# Replacements in a minibinder against an acyl-CoA thioesterase

The target was an acyl-CoA thioesterase from Thermoleophilia.

Target sequence: MGIADANTAGNVHGGVIMHLCDEVAGIAAVRHSGRRVVTVAMDRMTFLLPIYTGQLVTVLATVNAAWRSSMEVGVRLQSEHVRTGETAHASTAYLTMVALDDEGRPAEVPPLAPETAEEGRRAREAQVRRDNRLAERAGIDAERART

Starting binder: MEKKLEKELEKVLEELKEIRENAGKDGPNTVELKIDLNEDGTVGPSIEPFPASSSEIPDFDDN

The two are predicted to dock like this:
Amino acid sequence: MGIADANTAGNVHGGVIMHLCDEVAGIAAVRHSGRRVVTVAMDRMTFLLPIYTGQLVTVLATVNAAWRSSMEVGVRLQSEHVRTGETAHASTAYLTMVALDDEGRPAEVPPLAPETAEEGRRAREAQVRRDNRLAERAGIDAERART
Amino acid sequence: MEKKLEKELEKVLEELKEIRENAGKDGPNTVELKIDLNEDGTVGPSIEPFPASSSEIPDFDDN
Repeated sequence: MGIADANTAGNVHGGVIMHLCDEVAGIAAVRHSGRRVVTVAMDRMTFLLPIYTGQLVTVLATVNAAWRSSMEVGVRLQSEHVRTGETAHASTAYLTMVALDDEGRPAEVPPLAPETAEEGRRAREAQVRRDNRLAERAGIDAERART
Repeated sequence: MEKKLEKELEKVLEELKEIRENAGKDGPNTVELKIDLNEDGTVGPSIEPFPASSSEIPDFDDN
């Protein structure tokens, strides 16, 4: 039994963290759209700190931006040591989720109307992430066309 | 211990899935979930109704 394995891994597997992000993000997206949603991408997932037993974990999710049938949901995980009250930023994820109608086809999403400077900033940053994804796809398509 | 925690978290995920499936256009589009990860590998009673306030959202990235 390697002590290094015990010391380098948190008690919560990364796959479980991703699943938590997805489910909480889905709730936020359903509340915005009023529709079933599916995840089509999990962008910019970071694992900053391990999560251990003895911690309070907070998962925060909000819809940053909405487009025709899709939304970007930002997710932040925080940990707090129960004994000390010390908090830390453990993970961040940005998910692209698509609203579906009863037949499983993309459905229109209500527009997001940012009201505060922070909401406006979140929407603008979400647009940057979307634009980067589209540019990457275009670059890859161009590379494949060389054959 | 890790297996016990894993099973407890799977139950949390199943509860979240049910909340998601039963959710509608109701309240703010900001969701908060708090989960106590106890030292003994159990998970505390942390599946709570989501808060209504959107004004207290921290940045998703550190500022």

Every structure and every effect on binding described here came from computational prediction, and none was measured.

## L16M/T30N

The bottom line on L16M/T30N was poorer predicted binding. On the binder's helix, L16 had rested against target E23, whereas methionine only grazed E23 and I27. On the first strand, N30 kept the threonine's hydrogen bond to target T62 and added a backbone bond to R31, but no longer packed against T62. Weaker packing at either position may have been responsible.

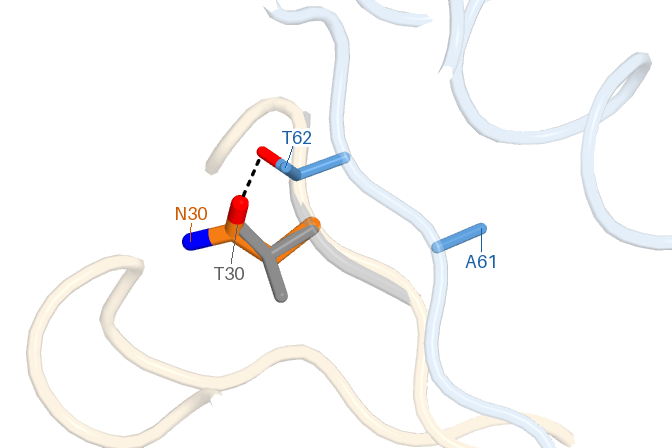
T30N beside target A61 and T62, with the old side chain gray, the new one orange and target residues blue. Throughout, dashed lines are the polar contacts of just the one model drawn; a bond that most other predictions lack is treated as absent in the text.

## L5K/L37A/F60Y

Modeling suggested that L5K/L37A/F60Y greatly loosened binding relative to the running best. The binder could not be placed reliably, so only the old contacts offered clues. L5 had been peripheral, L37 had covered target V57 at the strand's end, and F60 in the tail had nestled among target T62, G74, V75, R76 and Y94. Shortening the leucine or adding a hydroxyl in that pocket could each have been costly.

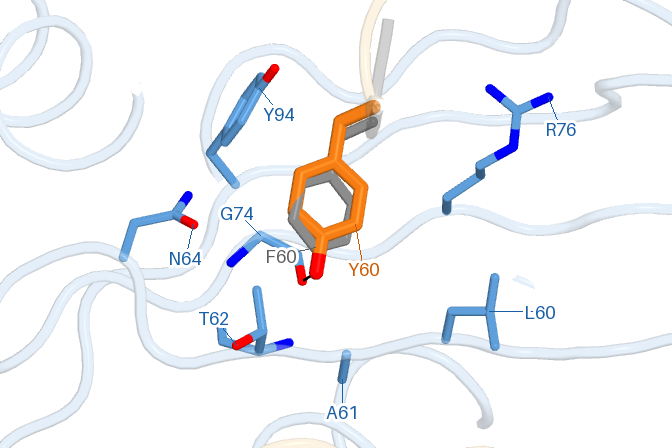
F60Y among target residues including T62, G74, R76 and Y94.

## D26S

Carrying D26S, the modeled complex appeared about as stable as the running best. In the loop after the binder's helix, aspartate and serine both merely brushed target R31, so the negative charge seemed dispensable.

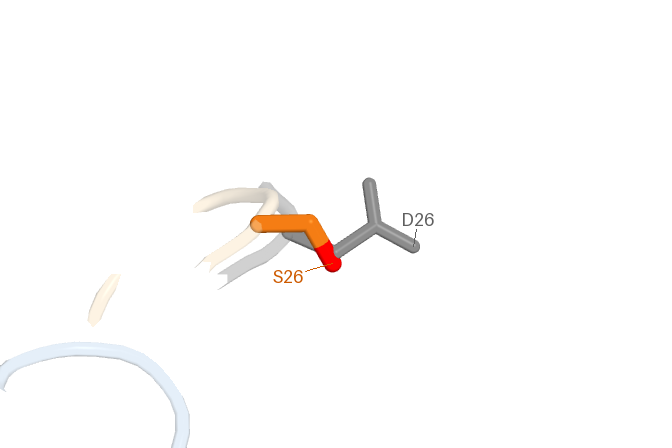
D26S, with no target residue close enough to be drawn.

## K25R

Computed against the running best, K25R came out essentially flat for binding. The binder's loop lysine had touched target G34. Arginine also reached H32, S33 and P110 and hydrogen-bonded to the H32 backbone, but that wider reach brought no clear benefit.

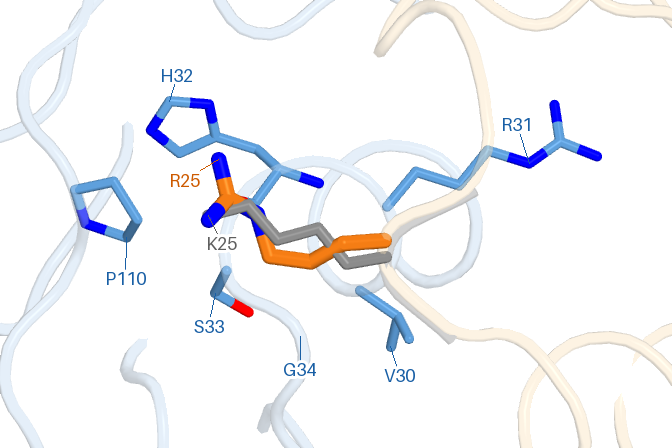
K25R near target H32, S33, G34 and P110.

## L9G/L33I

The sequence containing L9G/L33I was predicted to bind more loosely. Glycine removed the helix side chain that had covered target V12 and V16, and it also tends to weaken helices. On the strand, I33 retained its backbone pairing with target V59 and its contact with V24, but lost side-chain packing against V59. Binder R20 also let go of target D22. Both replacements gave up hydrophobic contact, a plausible cause.

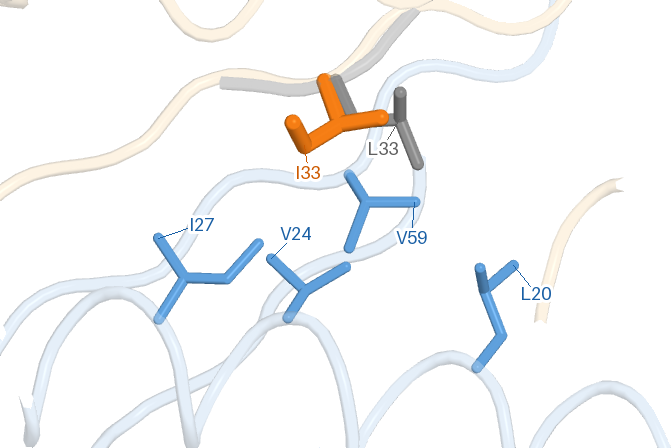
L33I with target L20, V24, I27 and V59.

## K25R/I35L/P49F

For K25R/I35L/P49F, the prediction was improved binding, and this variant became the running best. R25 again bonded to the target's H32 backbone. L35, like the isoleucine, met target L20 and paired with V57. On the second strand, P49 had made no lasting contact, whereas F49 lay against target R31, an agreeable partner for an aromatic ring. Binder P28 and N29 engaged R31 too. Since K25R alone had been neutral, the gain probably required at least one of the other replacements.

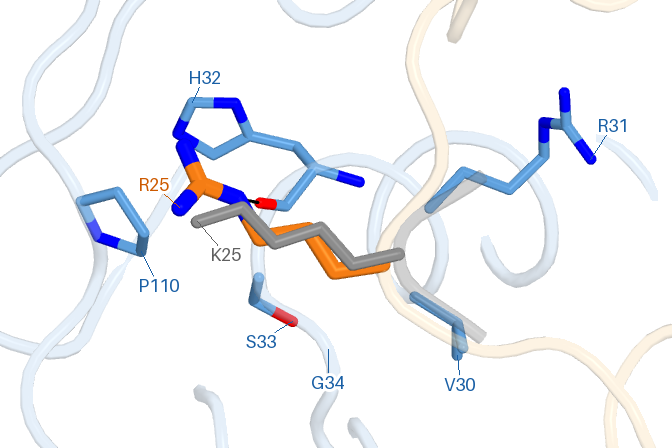
K25R alongside target R31, H32 and P110.

## L13I/R20P/D26E

The modeled complex suggested that L13I/R20P/D26E weakened binding severely. I13 still touched target H19 and L20 and added E23. Proline, however, erased the salt bridges from binder R20 to target D22 and E23 and its bond to the V37 backbone, and probably disturbed the helix. E26 lost the backbone pairing and salt bridge that D26 now made with target R31. I suspected the proline most, though it was not tested alone.

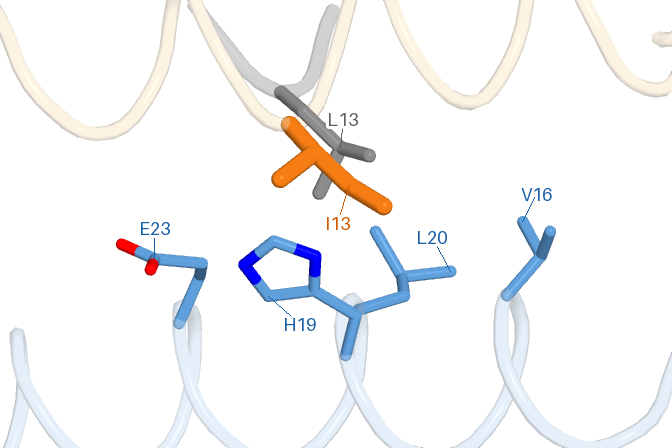
L13I facing target V16, H19, L20 and E23.

## R25G/N29K/S53D

With R25G/N29K/S53D, the predicted complex looked less stable than the running best. All three were binder loop positions. G25 gave up the hold on target H32 and P110, and K29 left R31 and H32 for V63, L112 and a salt bridge with E119. D53 lost the serine's backbone bond to target E119, perhaps through charge repulsion. Binder F49 also came off R31, and the new contacts apparently did not compensate.

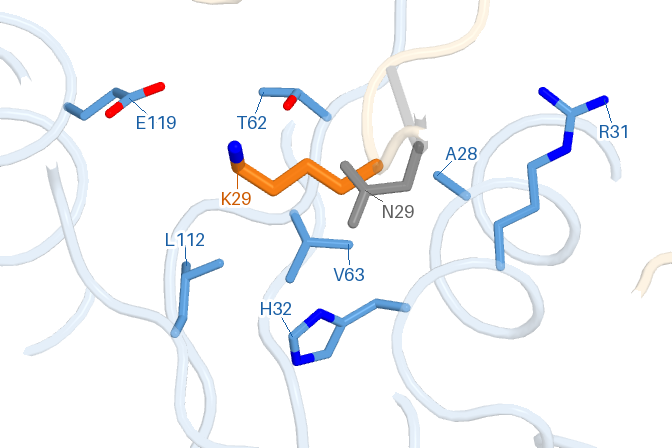
N29K among target R31, H32, V63, L112 and E119.

## D26M/F60M

The computed outcome for D26M/F60M was about level with the running best. Binder M26 kept the backbone pairing with target R31 without the salt bridge. In the tail, M60 lay against target G74, V75, R76 and Y94, although it lost T62. A flexible hydrophobic side chain thus seemed an adequate substitute for the ring.

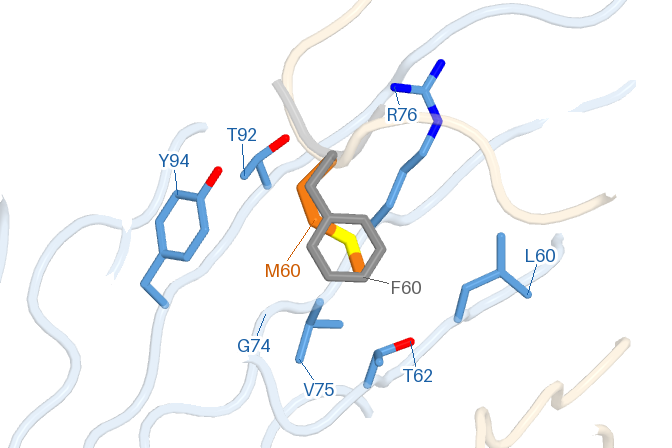
F60M near target G74, V75, R76 and Y94.

## L16I/V31L

The variant containing L16I/V31L bound more loosely in the prediction. On the helix, I16 kept target E23 but traded I27 for V24. On the strand, L31 preserved the valine's contacts with target V24, I27 and A28 and its pairing with A61. These small differences explained little. Possibly the cause was shape, since branching at the beta carbon generally suits strands better than helices, and both replacements ran against that preference.

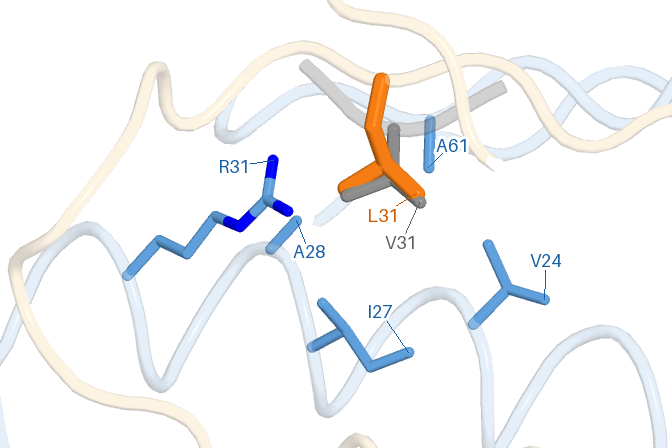
V31L against target V24, I27, A28 and A61.

## V12A/G24Y/D59E

V12A/G24Y/D59E left predicted binding largely unaffected. The binder's helix lost only a glancing contact with target L20, and the loop tyrosine merely skimmed V30 and R31. In the tail, E59 kept the backbone bond to target R76 and the salt bridge with R121, while approaching the like-charged E118. The running best stood.

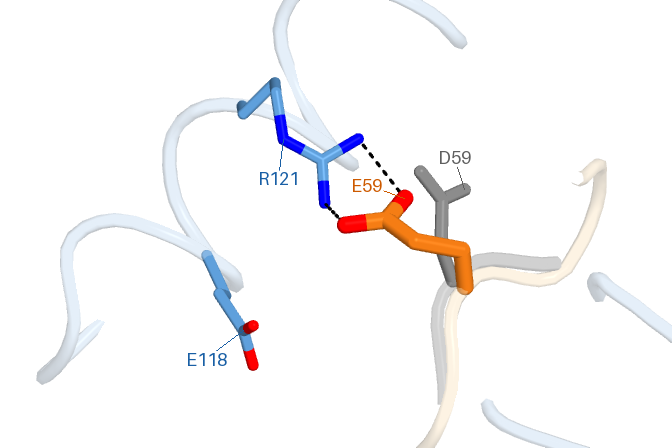
D59E near target E118 and R121.

## N38H/D62S

Modeling indicated that N38H/D62S tightened binding, making it the running best. At the strand's end, H38 stayed as marginal to target T53 and G54 as the asparagine had been. In the tail, S62 exchanged a salt bridge with target R76 for backbone hydrogen bonds to R76 and H89. A small neutral residue may have let this acidic tail settle better, but neither replacement was isolated.

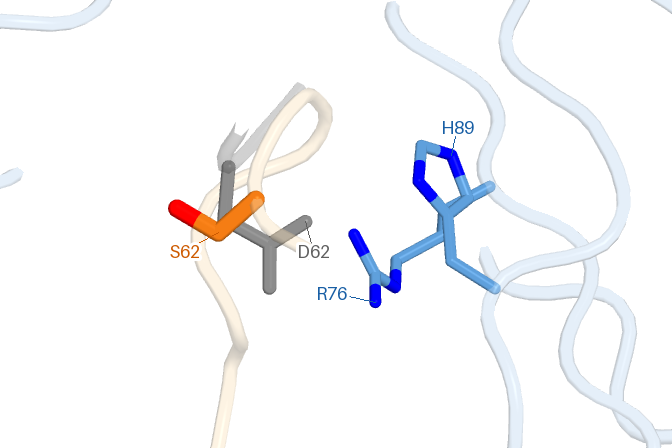
D62S beside target R76 and H89.

## E6L/T30V

Carrying E6L/T30V, the complex was predicted to be about as stable as the running best. Early in the helix, L6 just reached target V16, where glutamate had made no persistent contact. Binder V30 lost the hydrogen bond to target T62 but stayed against L60. Taken with the earlier asparagine, this hinted that threonine's branched shape mattered more than its hydroxyl.

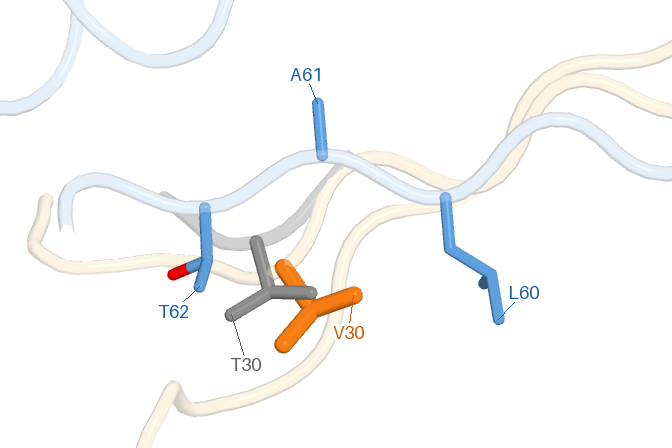
T30V with target L60, A61 and T62.

## T30V/E32K/I57V

Computed against the running best, T30V/E32K/I57V was roughly neutral for binding. Binder V30 touched the target only lightly this time. K32 kept the glutamate's contact with target T58 and added L60, suggesting that this strand position was indifferent to charge. In the tail, V57 sat against target R122, which isoleucine had only grazed.

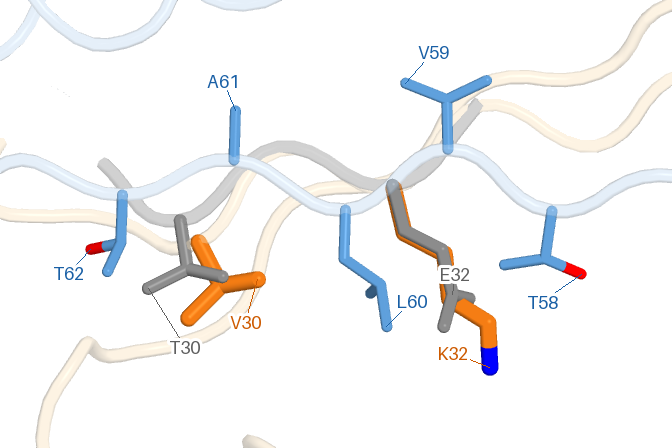
E32K and T30V along target T58 through T62.

## R20N/F60D

The sequence containing R20N/F60D was expected to bind less tightly. Binder N20 hydrogen-bonded to target E23 and touched I27, but lost the salt bridges and the bond to the V37 backbone. D60 abandoned most of the phenylalanine's pocket, hardly meeting target R76, T92 and Y94. Removing a positive charge from an acidic patch and putting a carboxylate in a site suited to hydrophobic groups were both likely liabilities.

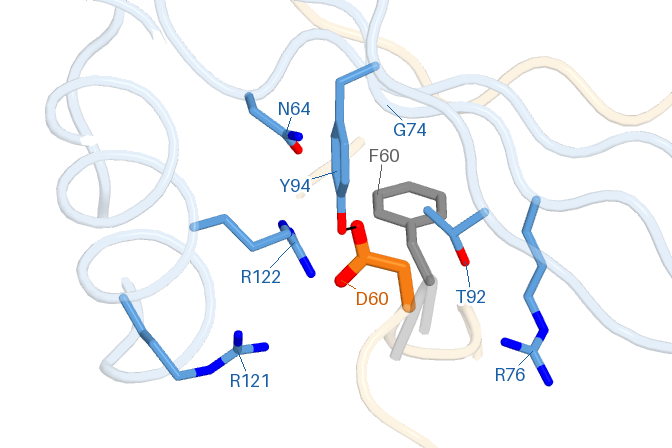
F60D near target R76, T92, Y94 and R122.

## P28E

The verdict on P28E was better predicted binding, and it became the running best. In the binder's loop, glutamate made the same backbone bond to target R31 as proline had. Binder D26 gained packing against R31 and R20 against target I27, while R25 lost some against H32. A more flexible loop or general attraction to R31 might have helped, but no new salt bridge appeared, and the contacts did not settle the reason.

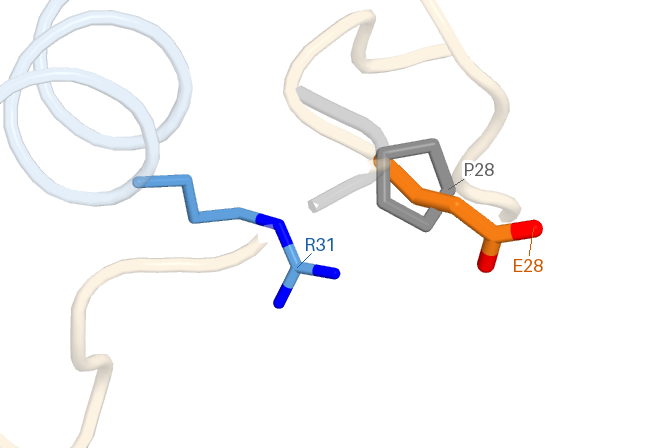
P28E next to target R31.

## D26Q/L37V/A52T

The model suggested that D26Q/L37V/A52T hardly changed binding. Binder Q26 kept its backbone pairing with target R31, again without a salt bridge. V37 remained paired with target G54 and Q55, while its side chain moved from V57 to I51 and T53. In the loop after the second strand, T52 added a hydrogen bond to target E119, with no net advantage for the variant.

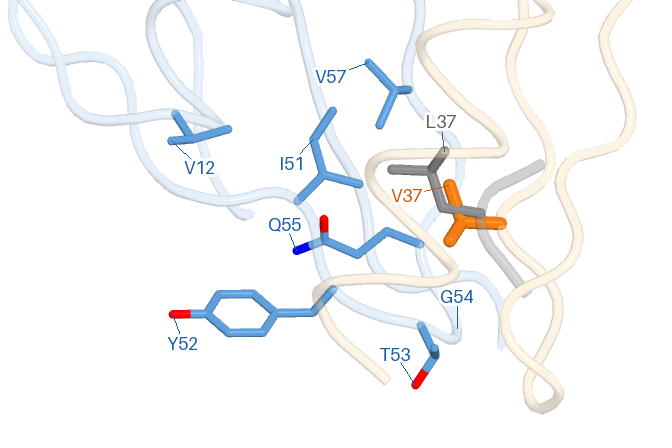
L37V with target I51, T53, G54, Q55 and V57.

## N29P/F50V

With N29P/F50V, the modeled complex appeared less stable than the running best. Binder P29 touched target R31 and H32 just as asparagine had. On the second strand, V50 no longer reached target L60, which also lost contact with binder F60. Thinner hydrophobic cover seemed a likely cause, although proline could also have constrained the loop.

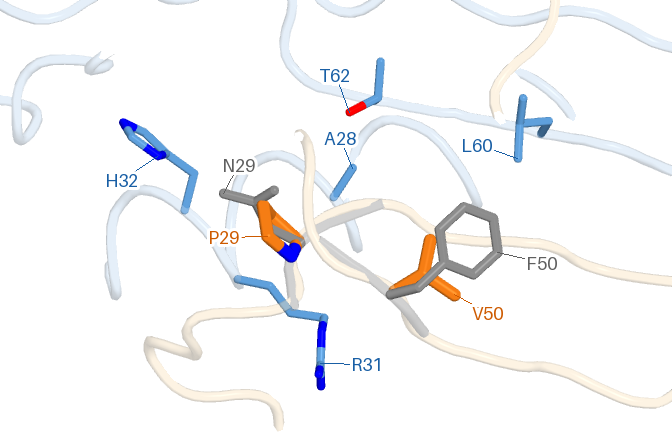
N29P and F50V near target R31, H32 and L60.

## What the target wanted from a binder

The best design overall carried K25R/P28E/I35L/N38H/P49F/D62S and was predicted, with a confidently modeled interface, to bind far better than the start.

Final binder: MEKKLEKELEKVLEELKEIRENAGRDGENTVELKLDLHEDGTVGPSIEFFPASSSEIPDFDSN

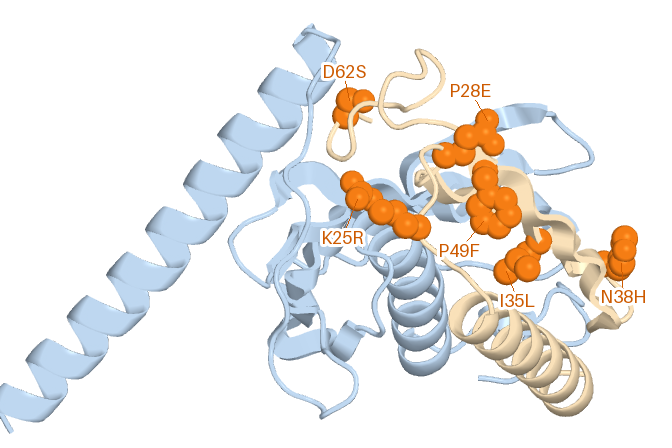
The final complex, with the target pale blue, the binder pale orange and side chains that differ from the start as orange spheres.

The predictions favored a helix and a strand sharing the target's hydrophobic surface. On the helix, binder L9, L13 and L16 covered target V12, V16, L20 and I27, while R20 supplied a long, positive side chain for target E23. On the strand, binder V31, L33, L35 and L37 paired with the backbone from target G54 to A61 and offered aliphatic side chains, with a branched threonine or valine suiting position 30.

Around target R31, the preferred designs had F49, E28 and a loop bonded through its backbone, with no evident need for charge at binder position 26. Binder F50 covered target L60. In the tail, the predictions favored phenylalanine or methionine at position 60, between target G74, R76 and Y94, with serine nearby at 62.

The models argued against proline or a short neutral residue at binder position 20, aspartate and possibly tyrosine at 60, stripping the side chains at 9 or 50, and reshaping those at 16, 31 or 33. These cautions came from combined replacements, so each remained an inference.